# Designing a helical minibinder against phage protein Gp37/Gp68

The target is phage protein Gp37/Gp68; the sequence shown may be only one domain of it.

Target sequence: MNRTKIEWTDMSWNPVTGCLHDCEYCYARAISSRFKRSFEPEFHEKRIRQPLKENKSKRIFVCSMADLFGDWVDHEWIERVLHICKLSKQHTFQFLTKNPDRLLEFEFPDNCWIGCTAVDQEMYDKASVVLSQFDKQITFLSCEPLLGEIELDWLPDWLIVGACSNPKPLQPDKSWVLNMIDIVVSNKVPVFLKPNLKVVDHSCFKEFPVSRKVEVQASLY

Starting binder sequence: QSKKEEIKELAEELYELKKKIREVRRKMRRAGGKDRKKYRAIYRFYKRLMRFLQRKLKKLRKQ

The two are predicted to dock like this:
């Protein structure tokens, strides 16, 4: 597992690599092409047990260079990843996908955070339908890059907002960001604004959710 | 797989319904008088249908 420059996580874990998404803003594809590495899907047997070797509790971003829940990823590969997450209860495992429908095929351990990329209203609508199915896990939306106005009619446990950096810098409309902040603050949903947002003061919002839902709910019932 | 296909189809119905709810809400906010009351009734109906379909999806996933 590797330390990462991603501002909202501690480590990255990449037991599966490669991505067949065809998006203009894909950072992972740009890096893979630059270093002449294969971008085809691959399962890394030697990496699968890496979280078990780390005893200190970490926030771990799973598959930072891929989409683990892409339709091209073998179902068995995903089950093996989730099994390790279940065995590594000291860690928090953060999943982020552009393919929310695939999440519906799996049961997640309680120490998993389930996230979807939502760059516009269409992606948000799909993500919100799917994420509302997960009552026991922390859910989040990553609106990075924010490429359109999103009307938030369902709220995750955590919201990330960022600008576009690839292939070229592009800032969202300030009013889109302010409207999202107003809604999440009013509903006490933590928000993390990425440093590449220049239309607002991002330093005011570096918030995180609670790490687990299950222990809090059990104490109340 | 038939269960996978049913889940996918139901999720797609929910996506389309979500678009309809947003459109009706916008019409309701712009409308006045009698038209606003009509759109509010449609909005409330769509919201009930959405809750029903979401529960149906949860049940299907647990099978």
């Amino acid at each position: 597992m590797n330390r990462t420059k991603i501002e909202w996580t501690d480590m990255s874990w990449n037991p599966v690599t490669g991505c067949l998404h065809d998006c203009e803003y894909c950072y992972a594809r740009a890096i893979s092409s630059r270093f002449k590495r294969s971008f085809e899907p691959e399962f890394h047997e030697k990496r699968i047990r890496q979280p078990l070797k780390e005893n200190k509790s970490k926030r771990i971003f799973v598959c930072s260079m891929a989409d683990l829940f892409g339709d091209w990823v073998d179902h068995e590969w995903i089950e093996r990843v989730l099994h390790i997450c279940k065995l590594s209860k000291q860690h928090t495992f953060q999943f982020l996908t552009k393919n929310p429908d695939r999440l519906l095929e799996f049961e997640f351990p309680d120490n998993c955070w389930i996230g979807c990329t939502a760059v516009d209203q269409e992606m948000y609508d799909k993500a919100s339908v799917v994420l509302s199915q997960f009552d026991k896990q922390i859910t989040f939306l990553s609106c990075e890059p924010l490429l359109g106005e999103i009307e938030l009619d369902w709220l995750p446990d955590w919201l990330i907002v960022g600008a576009c950096s690839n292939p070229k810098p592009l800032q969202p409309d300030k009013s889109w960001v302010l409207n999202m902040i107003d809604i999440v603050v009013s509903n006490k949903v933590p928000v993390f604004l990425k440093p590449n947002l220049k239309v607002v003061d991002h330093s005011c919002f570096k918030e995180f959710p609670v790490s687990r839902k299950v222990e809090v709910q059990a104490s109340l019932y | 797989q038939s269960k996978k296909e049913e889940i996918k189809e139901l999720a797609e119905e929910l996506y389309e319904l979500k678009k309809k709810i947003r459109e009706v809400r916008r019409k309701m906010r712009r409308a006045g008088g009698k038209d606003r009351k009509k759109y509010r009734a449609i909005y409330r109906f769509y919201k009930r249908l959405m809750r029903f379909l979401q529960r149906k999806l949860k049940k299907l996933r647990k099978q």

Every structure and every effect on binding described here is computed from models, and none has been tested by experiment.

## 1. Lys4→Arg/Lys58→Arg

The first candidate changes a residue near the start of the binder's helix 1 and another on helix 2, and is compared with the starting design, which serves as the first reference. The pair is predicted to be neutral, so the reference stays as it is. Lys4 packs on target Glu105 and forms a salt bridge with it, and Arg4 does both as well. Lys58 has a salt bridge to target Asp135, packs on target Gln133, and bonds to Gln133 through its own backbone. Arg58 keeps the salt bridge, but its side chain now hydrogen-bonds to the backbone of target Ser132 in place of the Gln133 contacts. The likely reason for the small effect is that both substitutions preserve the positive charge facing an acidic residue.

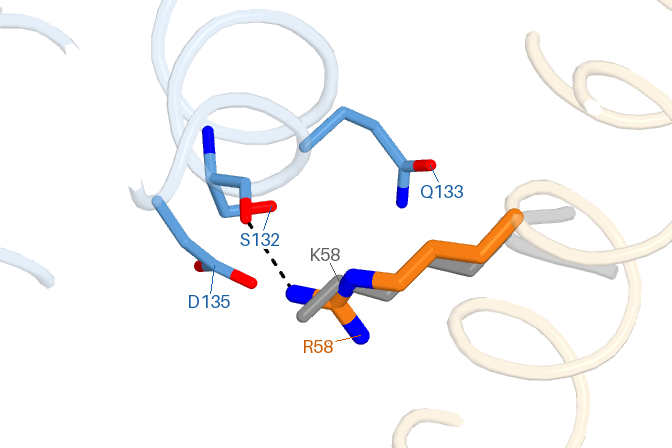
Close-up of Lys58→Arg with target residues Ser132, Gln133 and Asp135; the old side chain is gray, the new one orange and the target blue. These views use one predicted model apiece and draw its polar contacts as dashes; the discussion ignores those that don't recur across predictions.

## 2. Ile7→Met

This single substitution on helix 1 is favored by the calculation, and Met7 is carried into the reference. Before and after, residue 7 does the same job: it packs on target Leu104, one nonpolar side chain against another. Methionine is longer and more flexible than isoleucine, which may let it fit this surface better, but the modeled contacts are the same and do not themselves explain the gain.

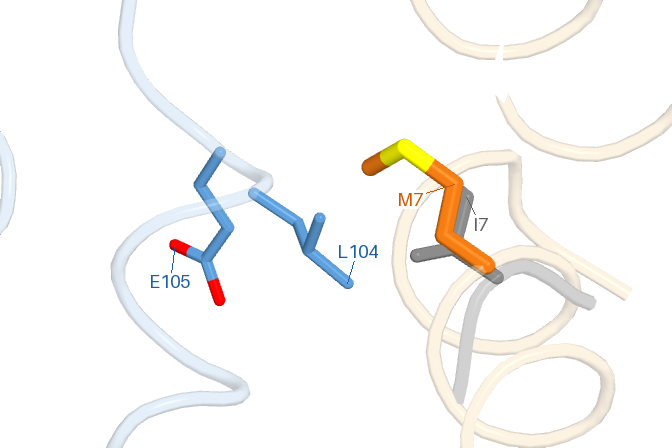
Close-up of Ile7→Met with target residues Leu104 and Glu105.

## 3. Met50→Leu/Gln54→Leu

Both substitutions fall on helix 2, and together they are predicted to be beneficial; the reference now carries Leu50 and Leu54 as well as Met7. Residue 50 has no steady contact with the target in either form. At position 54, the glutamine offers only a hydrogen bond from its backbone to target Gln133. Leu54 keeps that bond and adds packing on target Val129. Elsewhere, the binder's Arg61 stops packing on Gln133. A plausible reading is that a nonpolar side chain suits the neighborhood of Val129 better than a polar one, though the two changes were not separated and the credit cannot be assigned to either.

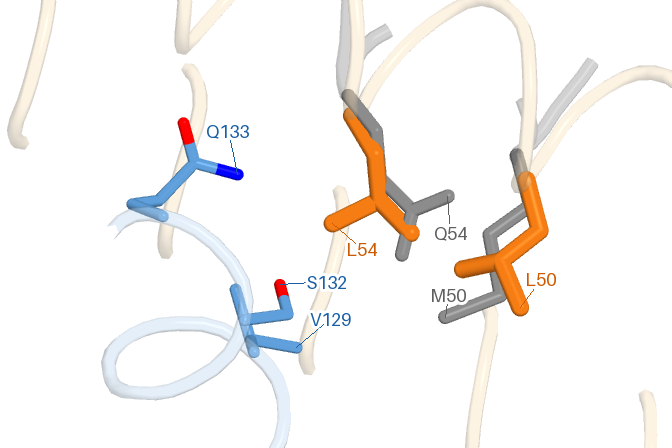
Close-up of Gln54→Leu and Met50→Leu with target residues Val129, Ser132 and Gln133.

## 4. Arg61→Val

Near the end of helix 2, this substitution is disfavored by the calculation, and the reference keeps Arg61. The arginine side chain hydrogen-bonds to the backbone of target Leu104, Phe106 and Gln133, and packs on Leu104 and Phe134. Val61 retains only the packing on Leu104. Two neighbors also lose contacts: the binder's Lys18 no longer packs on Val129, and Leu54 gives up its backbone hydrogen bond to Gln133. The probable cause is size and polarity, since valine is too short to cover the same surface and has no side-chain group that can hydrogen-bond.

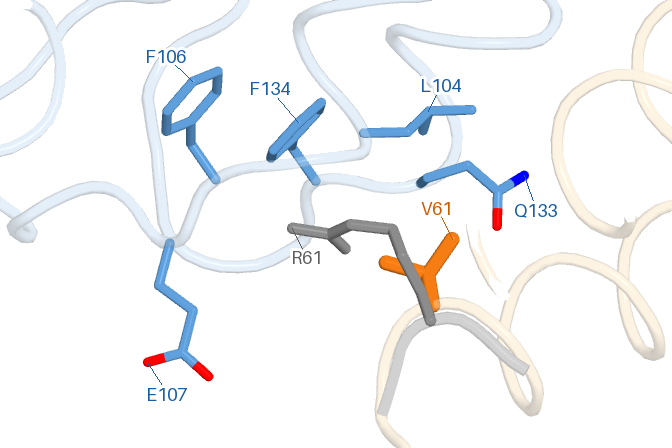
Close-up of Arg61→Val with target residues Leu104, Phe106, Glu107, Gln133 and Phe134.

## 5. Met7→Arg/Arg25→His

With one substitution near the start of helix 1 and one further along it, this candidate is predicted to be deleterious, and the reference is unchanged. Met7 packs on target Leu104, whereas Arg7 makes only slight contact with Leu104 and Glu105. Arg25 packs on target Glu151 and forms a salt bridge with it; His25 hardly reaches that residue. Arg61 regains packing on Gln133, which evidently does not compensate. The loss probably reflects a nonpolar contact and a charge pair both being weakened, but the share belonging to each is unknown.

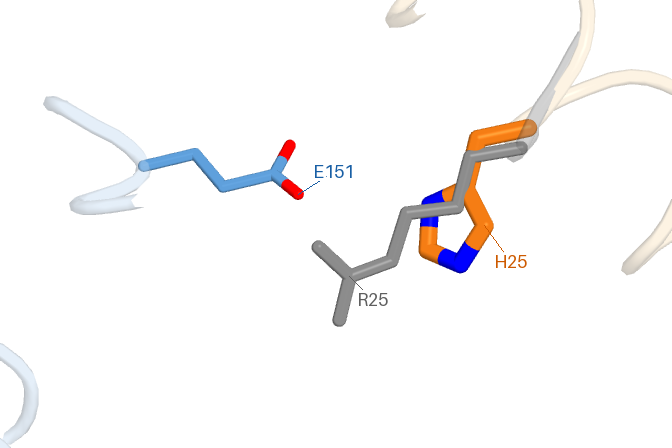
Close-up of Arg25→His with target residue Glu151.

## 6. Arg22→Lys/Arg29→Gln/Lys58→Glu

Two of these substitutions are on helix 1 and the third is on helix 2. The calculation disfavors the set strongly, and the reference stands. In the reference, Arg22 packs on target Gln121 and has a salt bridge to Asp125, Arg29 makes only light contact with Glu151, and Lys58 pairs with Asp135 while also contacting Gln133. For the candidate, the model gives no reliable placement of the binder, so there are no new contacts to compare. One reasonable suspicion is charge: Glu58 would put a negative side chain where a positive one faced Asp135. The three changes came together, however, and none can be singled out.

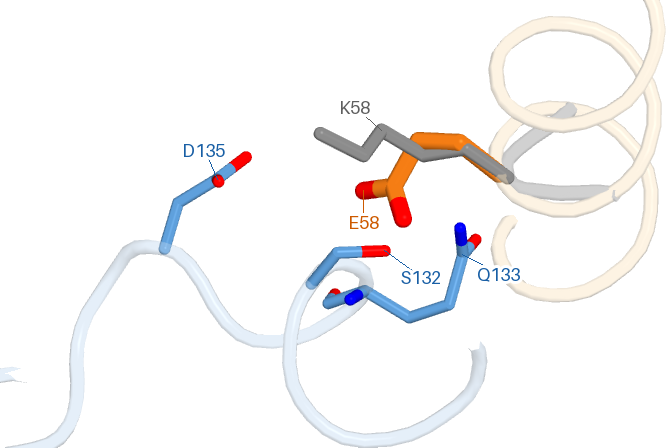
Close-up of Lys58→Glu, with the variant laid onto the earlier design's pose, and target residues Ser132, Gln133 and Asp135.

## 7. Tyr15→Thr/Arg22→Glu/Lys58→Asn

This candidate alters the middle of helix 1 at two positions and helix 2 at one. It is predicted to be strongly deleterious, and the reference is retained. Tyr15 hydrogen-bonds to target Asp101 and packs on Asp101, Lys126 and Val129. Arg22 and Lys58 hold salt bridges to Asp125 and Asp135. Again the binder cannot be placed with confidence, so what replaces these contacts is unknown. The set removes a large aromatic side chain and two positive charges, one of them reversed, which may together be more than the interface tolerates; the individual contributions remain unresolved.

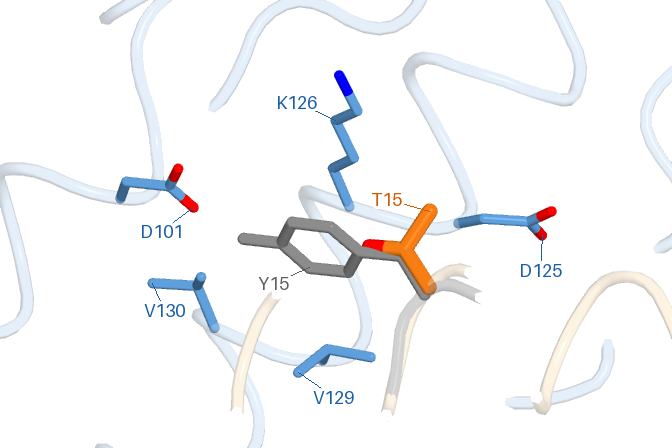
Close-up of Tyr15→Thr, with the variant laid onto the earlier design's pose, and target residues Asp101, Asp125, Lys126, Val129 and Val130.

## 8. Lys8→Gln/Ala11→Leu/Arg61→Tyr

Two substitutions on helix 1 join one near the end of helix 2. The combination is favored by the calculation, and all three enter the reference. Lys8 makes little contact with target Asp101, while Gln8 hydrogen-bonds to it. Ala11 only grazes Asp101 and Leu104, but the larger Leu11 packs on both. Tyr61 keeps Arg61's packing on Leu104 and Phe134 and its side-chain hydrogen bond to the backbone of Phe106, giving up those to Leu104 and Gln133. Some contacts disappear elsewhere: Lys4 stops packing on Glu105, and Leu54 loses its backbone bond to Gln133. Greater nonpolar coverage around Leu104 is a likely contributor, although the three effects are not separated.

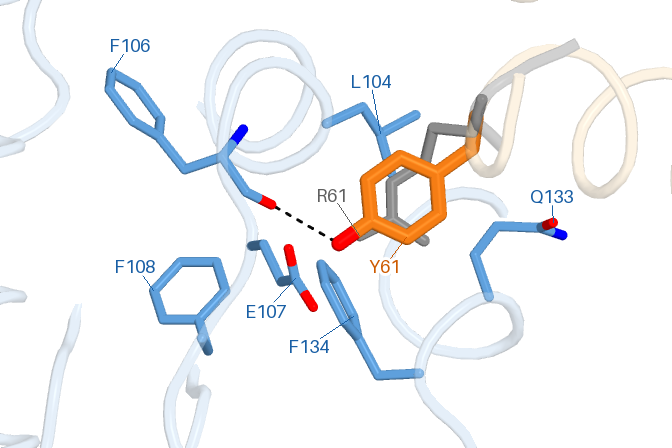
Close-up of Arg61→Tyr with target residues Leu104, Phe106, Glu107, Phe108, Gln133 and Phe134.

## 9. Gln8→Thr

On helix 1, this substitution is predicted to be neutral, and Gln8 stays in the reference. Gln8 hydrogen-bonds to target Asp101; the shorter Thr8 has no steady contact with the target. That the prediction barely moves suggests this hydrogen bond, at least in the present setting, contributes little to the computed binding.

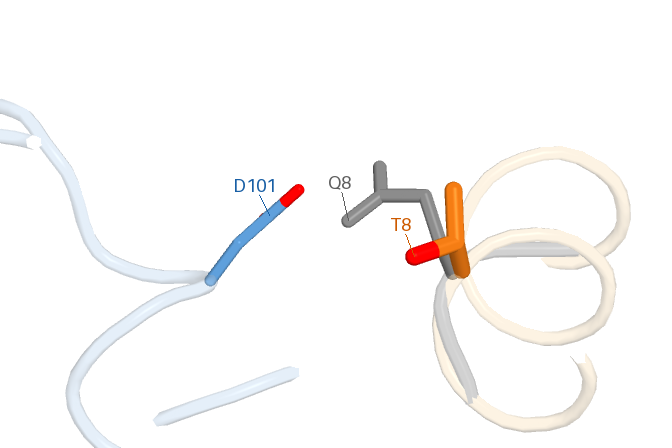
Close-up of Gln8→Thr with target residue Asp101.

## 10. Lys62→Tyr

At the end of helix 2, this substitution makes no appreciable difference in the calculation, and the reference keeps Lys62. The lysine forms a salt bridge with target Asp135. Tyr62 loses it, but its side chain hydrogen-bonds to the backbone of target Gln133. One polar contact replaces another, which may be why the two come out level.

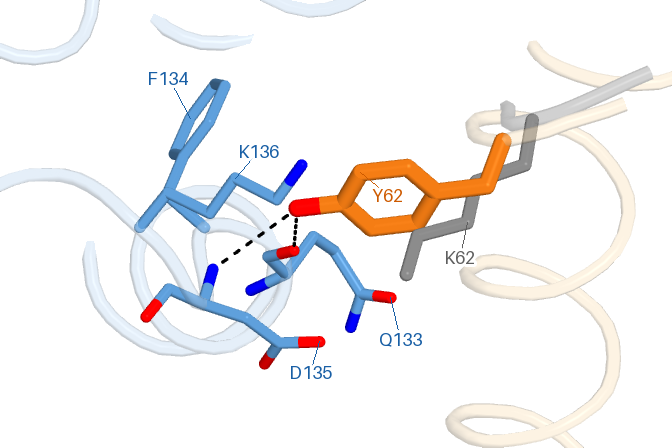
Close-up of Lys62→Tyr with target residues Gln133, Phe134, Asp135 and Lys136.

## 11. Arg22→Gln/Lys47→Leu/Tyr61→Leu

One substitution on helix 1 accompanies two on helix 2, and the set is strongly disfavored by the calculation; the reference does not change. Arg22 packs on target Gln121 and Glu151 and forms a salt bridge with Asp125. Lys47 packs on Tyr221. Tyr61 packs on Leu104 and Phe134 and bonds to the backbone of Phe106. The model finds no dependable pose for the candidate. Gln22 lacks the charge to pair with Asp125, and Leu61 lacks a hydrogen-bonding side chain, so lost polar contacts may be to blame, but the result cannot be pinned on any one position.

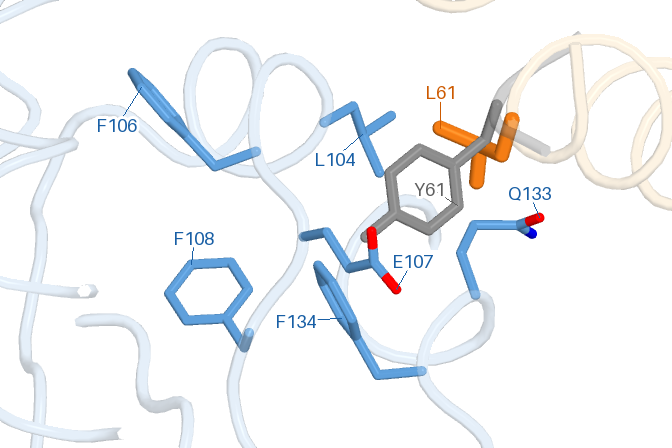
Close-up of Tyr61→Leu, with the variant laid onto the earlier design's pose, and target residues Leu104, Phe106, Glu107, Phe108, Gln133 and Phe134.

## 12. Leu54→Ile/Lys58→Phe

Both substitutions lie on helix 2, one turn apart, and the pair is predicted to be neutral, leaving the reference in place. Ile54 packs on target Val129 just as Leu54 does. Phe58 loses the salt bridge to Asp135, yet it packs on Asp135 and Gln133 and keeps the backbone hydrogen bond to Gln133. The retained packing may offset the lost charge pair, though a gain at one position could also be masking a loss at the other.

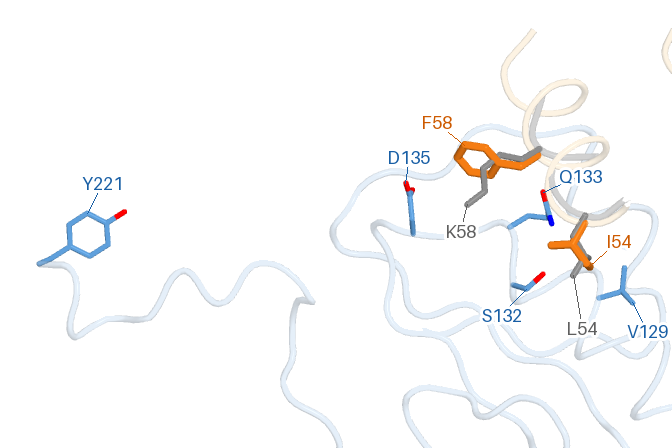
Close-up of Lys58→Phe and Leu54→Ile with target residues Val129, Ser132, Gln133, Asp135 and Tyr221.

## 13. Tyr15→Phe

This substitution on helix 1 removes a single hydroxyl group, and it is disfavored by the calculation; Tyr15 remains in the reference. The tyrosine hydrogen-bonds to target Asp101 and packs on Asp101, Lys126 and Val129. Phe15 packs on Lys126 alone, and the binder's Leu54 also loses its packing on Val129. Since the aromatic ring is still there, the hydroxyl's bond to Asp101 probably matters to how this region sits.

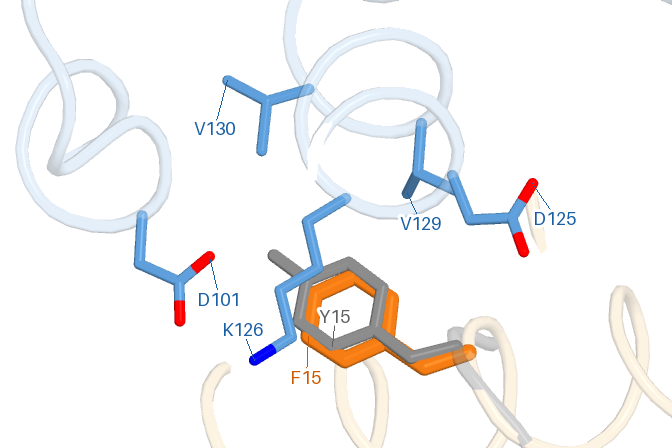
Close-up of Tyr15→Phe with target residues Asp101, Asp125, Lys126, Val129 and Val130.

## 14. Lys19→His/Leu54→Val

With one substitution on each helix, this candidate is predicted to be deleterious, and the reference holds. Lys19 makes only marginal contact with target Asp125, and His19 makes no steady contact. Leu54 packs on Val129; Val54 instead makes slight contact with Ser132 and Gln133. The binder's Arg22 gains a salt bridge to Glu151, without rescuing the prediction. Valine's smaller side chain may explain the lost packing, but the histidine's part in the outcome is not excluded.

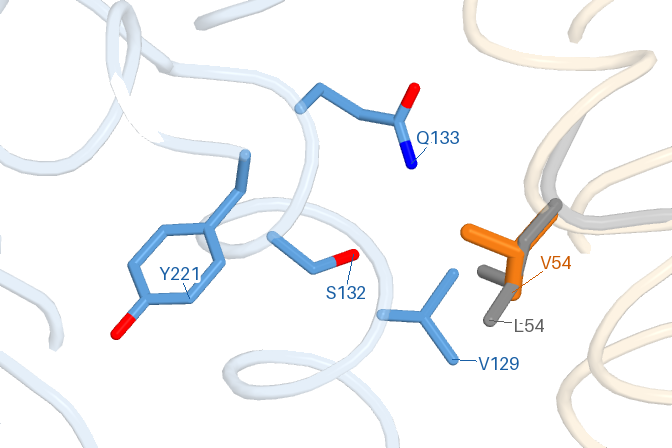
Close-up of Leu54→Val with target residues Val129, Ser132, Gln133 and Tyr221.

## 15. Tyr15→Asp

Made alone on helix 1, this substitution is predicted to be strongly deleterious, and the reference keeps Tyr15. The tyrosine's hydrogen bond to target Asp101 and its packing on Asp101, Lys126 and Val129 have no modeled replacement, because the binder is no longer placed reliably. Asp15 is small and negatively charged, so it would offer no aromatic surface and would probably be repelled by Asp101.

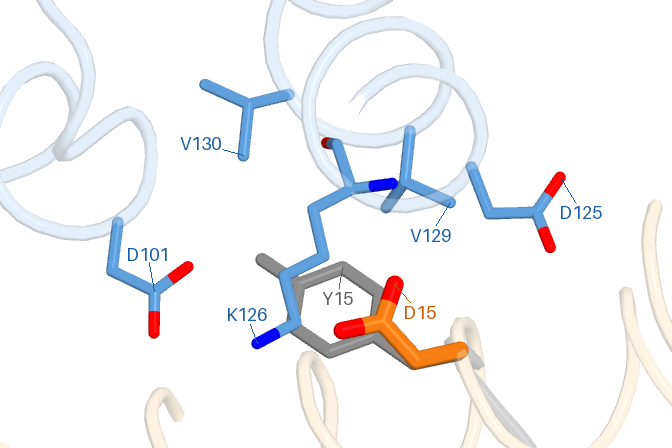
Close-up of Tyr15→Asp, with the variant laid onto the earlier design's pose, and target residues Asp101, Asp125, Lys126, Val129 and Val130.

## The final design

The best design overall is the reference set by candidate 8. It differs from the start by Ile7→Met, Lys8→Gln, Ala11→Leu, Met50→Leu, Gln54→Leu and Arg61→Tyr, and is predicted to bind much better than the starting design.

Final binder sequence: QSKKEEMQELLEELYELKKKIREVRRKMRRAGGKDRKKYRAIYRFYKRLLRFLLRKLKKLYKQ

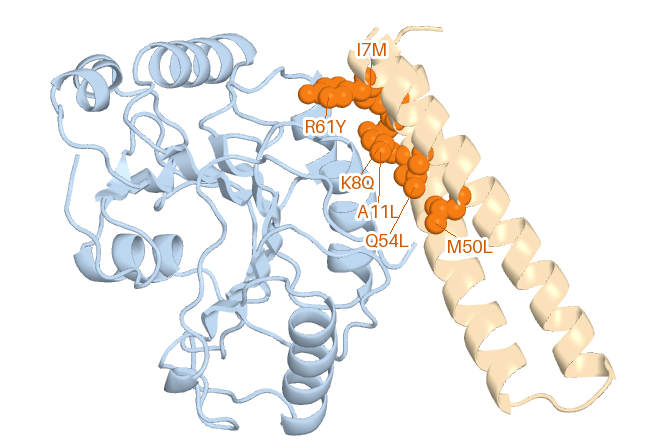
The whole final complex, with the target in pale blue, the binder in pale orange, and the side chains that differ from the start as orange spheres.

## What this target wants from a binder

The predictions favor a nonpolar strip flanked by positive charge. On the binder's helix 1, Met7 and Leu11 cover target Leu104. Methionine at 7 is supported by a substitution made alone; leucine at 11 is supported only as part of a favorable set. On helix 2, position 54 favors a side chain that packs on target Val129: leucine and isoleucine both do, while valine appears too small, though every test there included a second change.

Tyr15 is the clearest requirement. Phenylalanine alone is worse and aspartate alone far worse, so the predictions favor an aromatic ring that also carries a hydroxyl near target Asp101. Position 61 wants a side chain that combines reach with hydrogen bonding to the target's backbone. Arginine and tyrosine both provide this, and valine alone does not.

Positive charge suits the acidic residues around the site. Arg22 faces target Asp125 and Glu151, and all three sets that replaced it fared far worse, although each contained other changes. Arg25 pairs with Glu151 and is best kept on similar, unseparated evidence. Lys18, which pairs with Asp153, was never varied.

Other positions look more forgiving. Threonine at 8 and tyrosine at 62 are each predicted to be neutral alone, and position 58 accepts arginine or phenylalanine in neutral pairs. What the predictions advise against is an acid at 15, a short nonpolar side chain at 61 and, more tentatively, a charged residue at 7 or an acid at 22 or 58.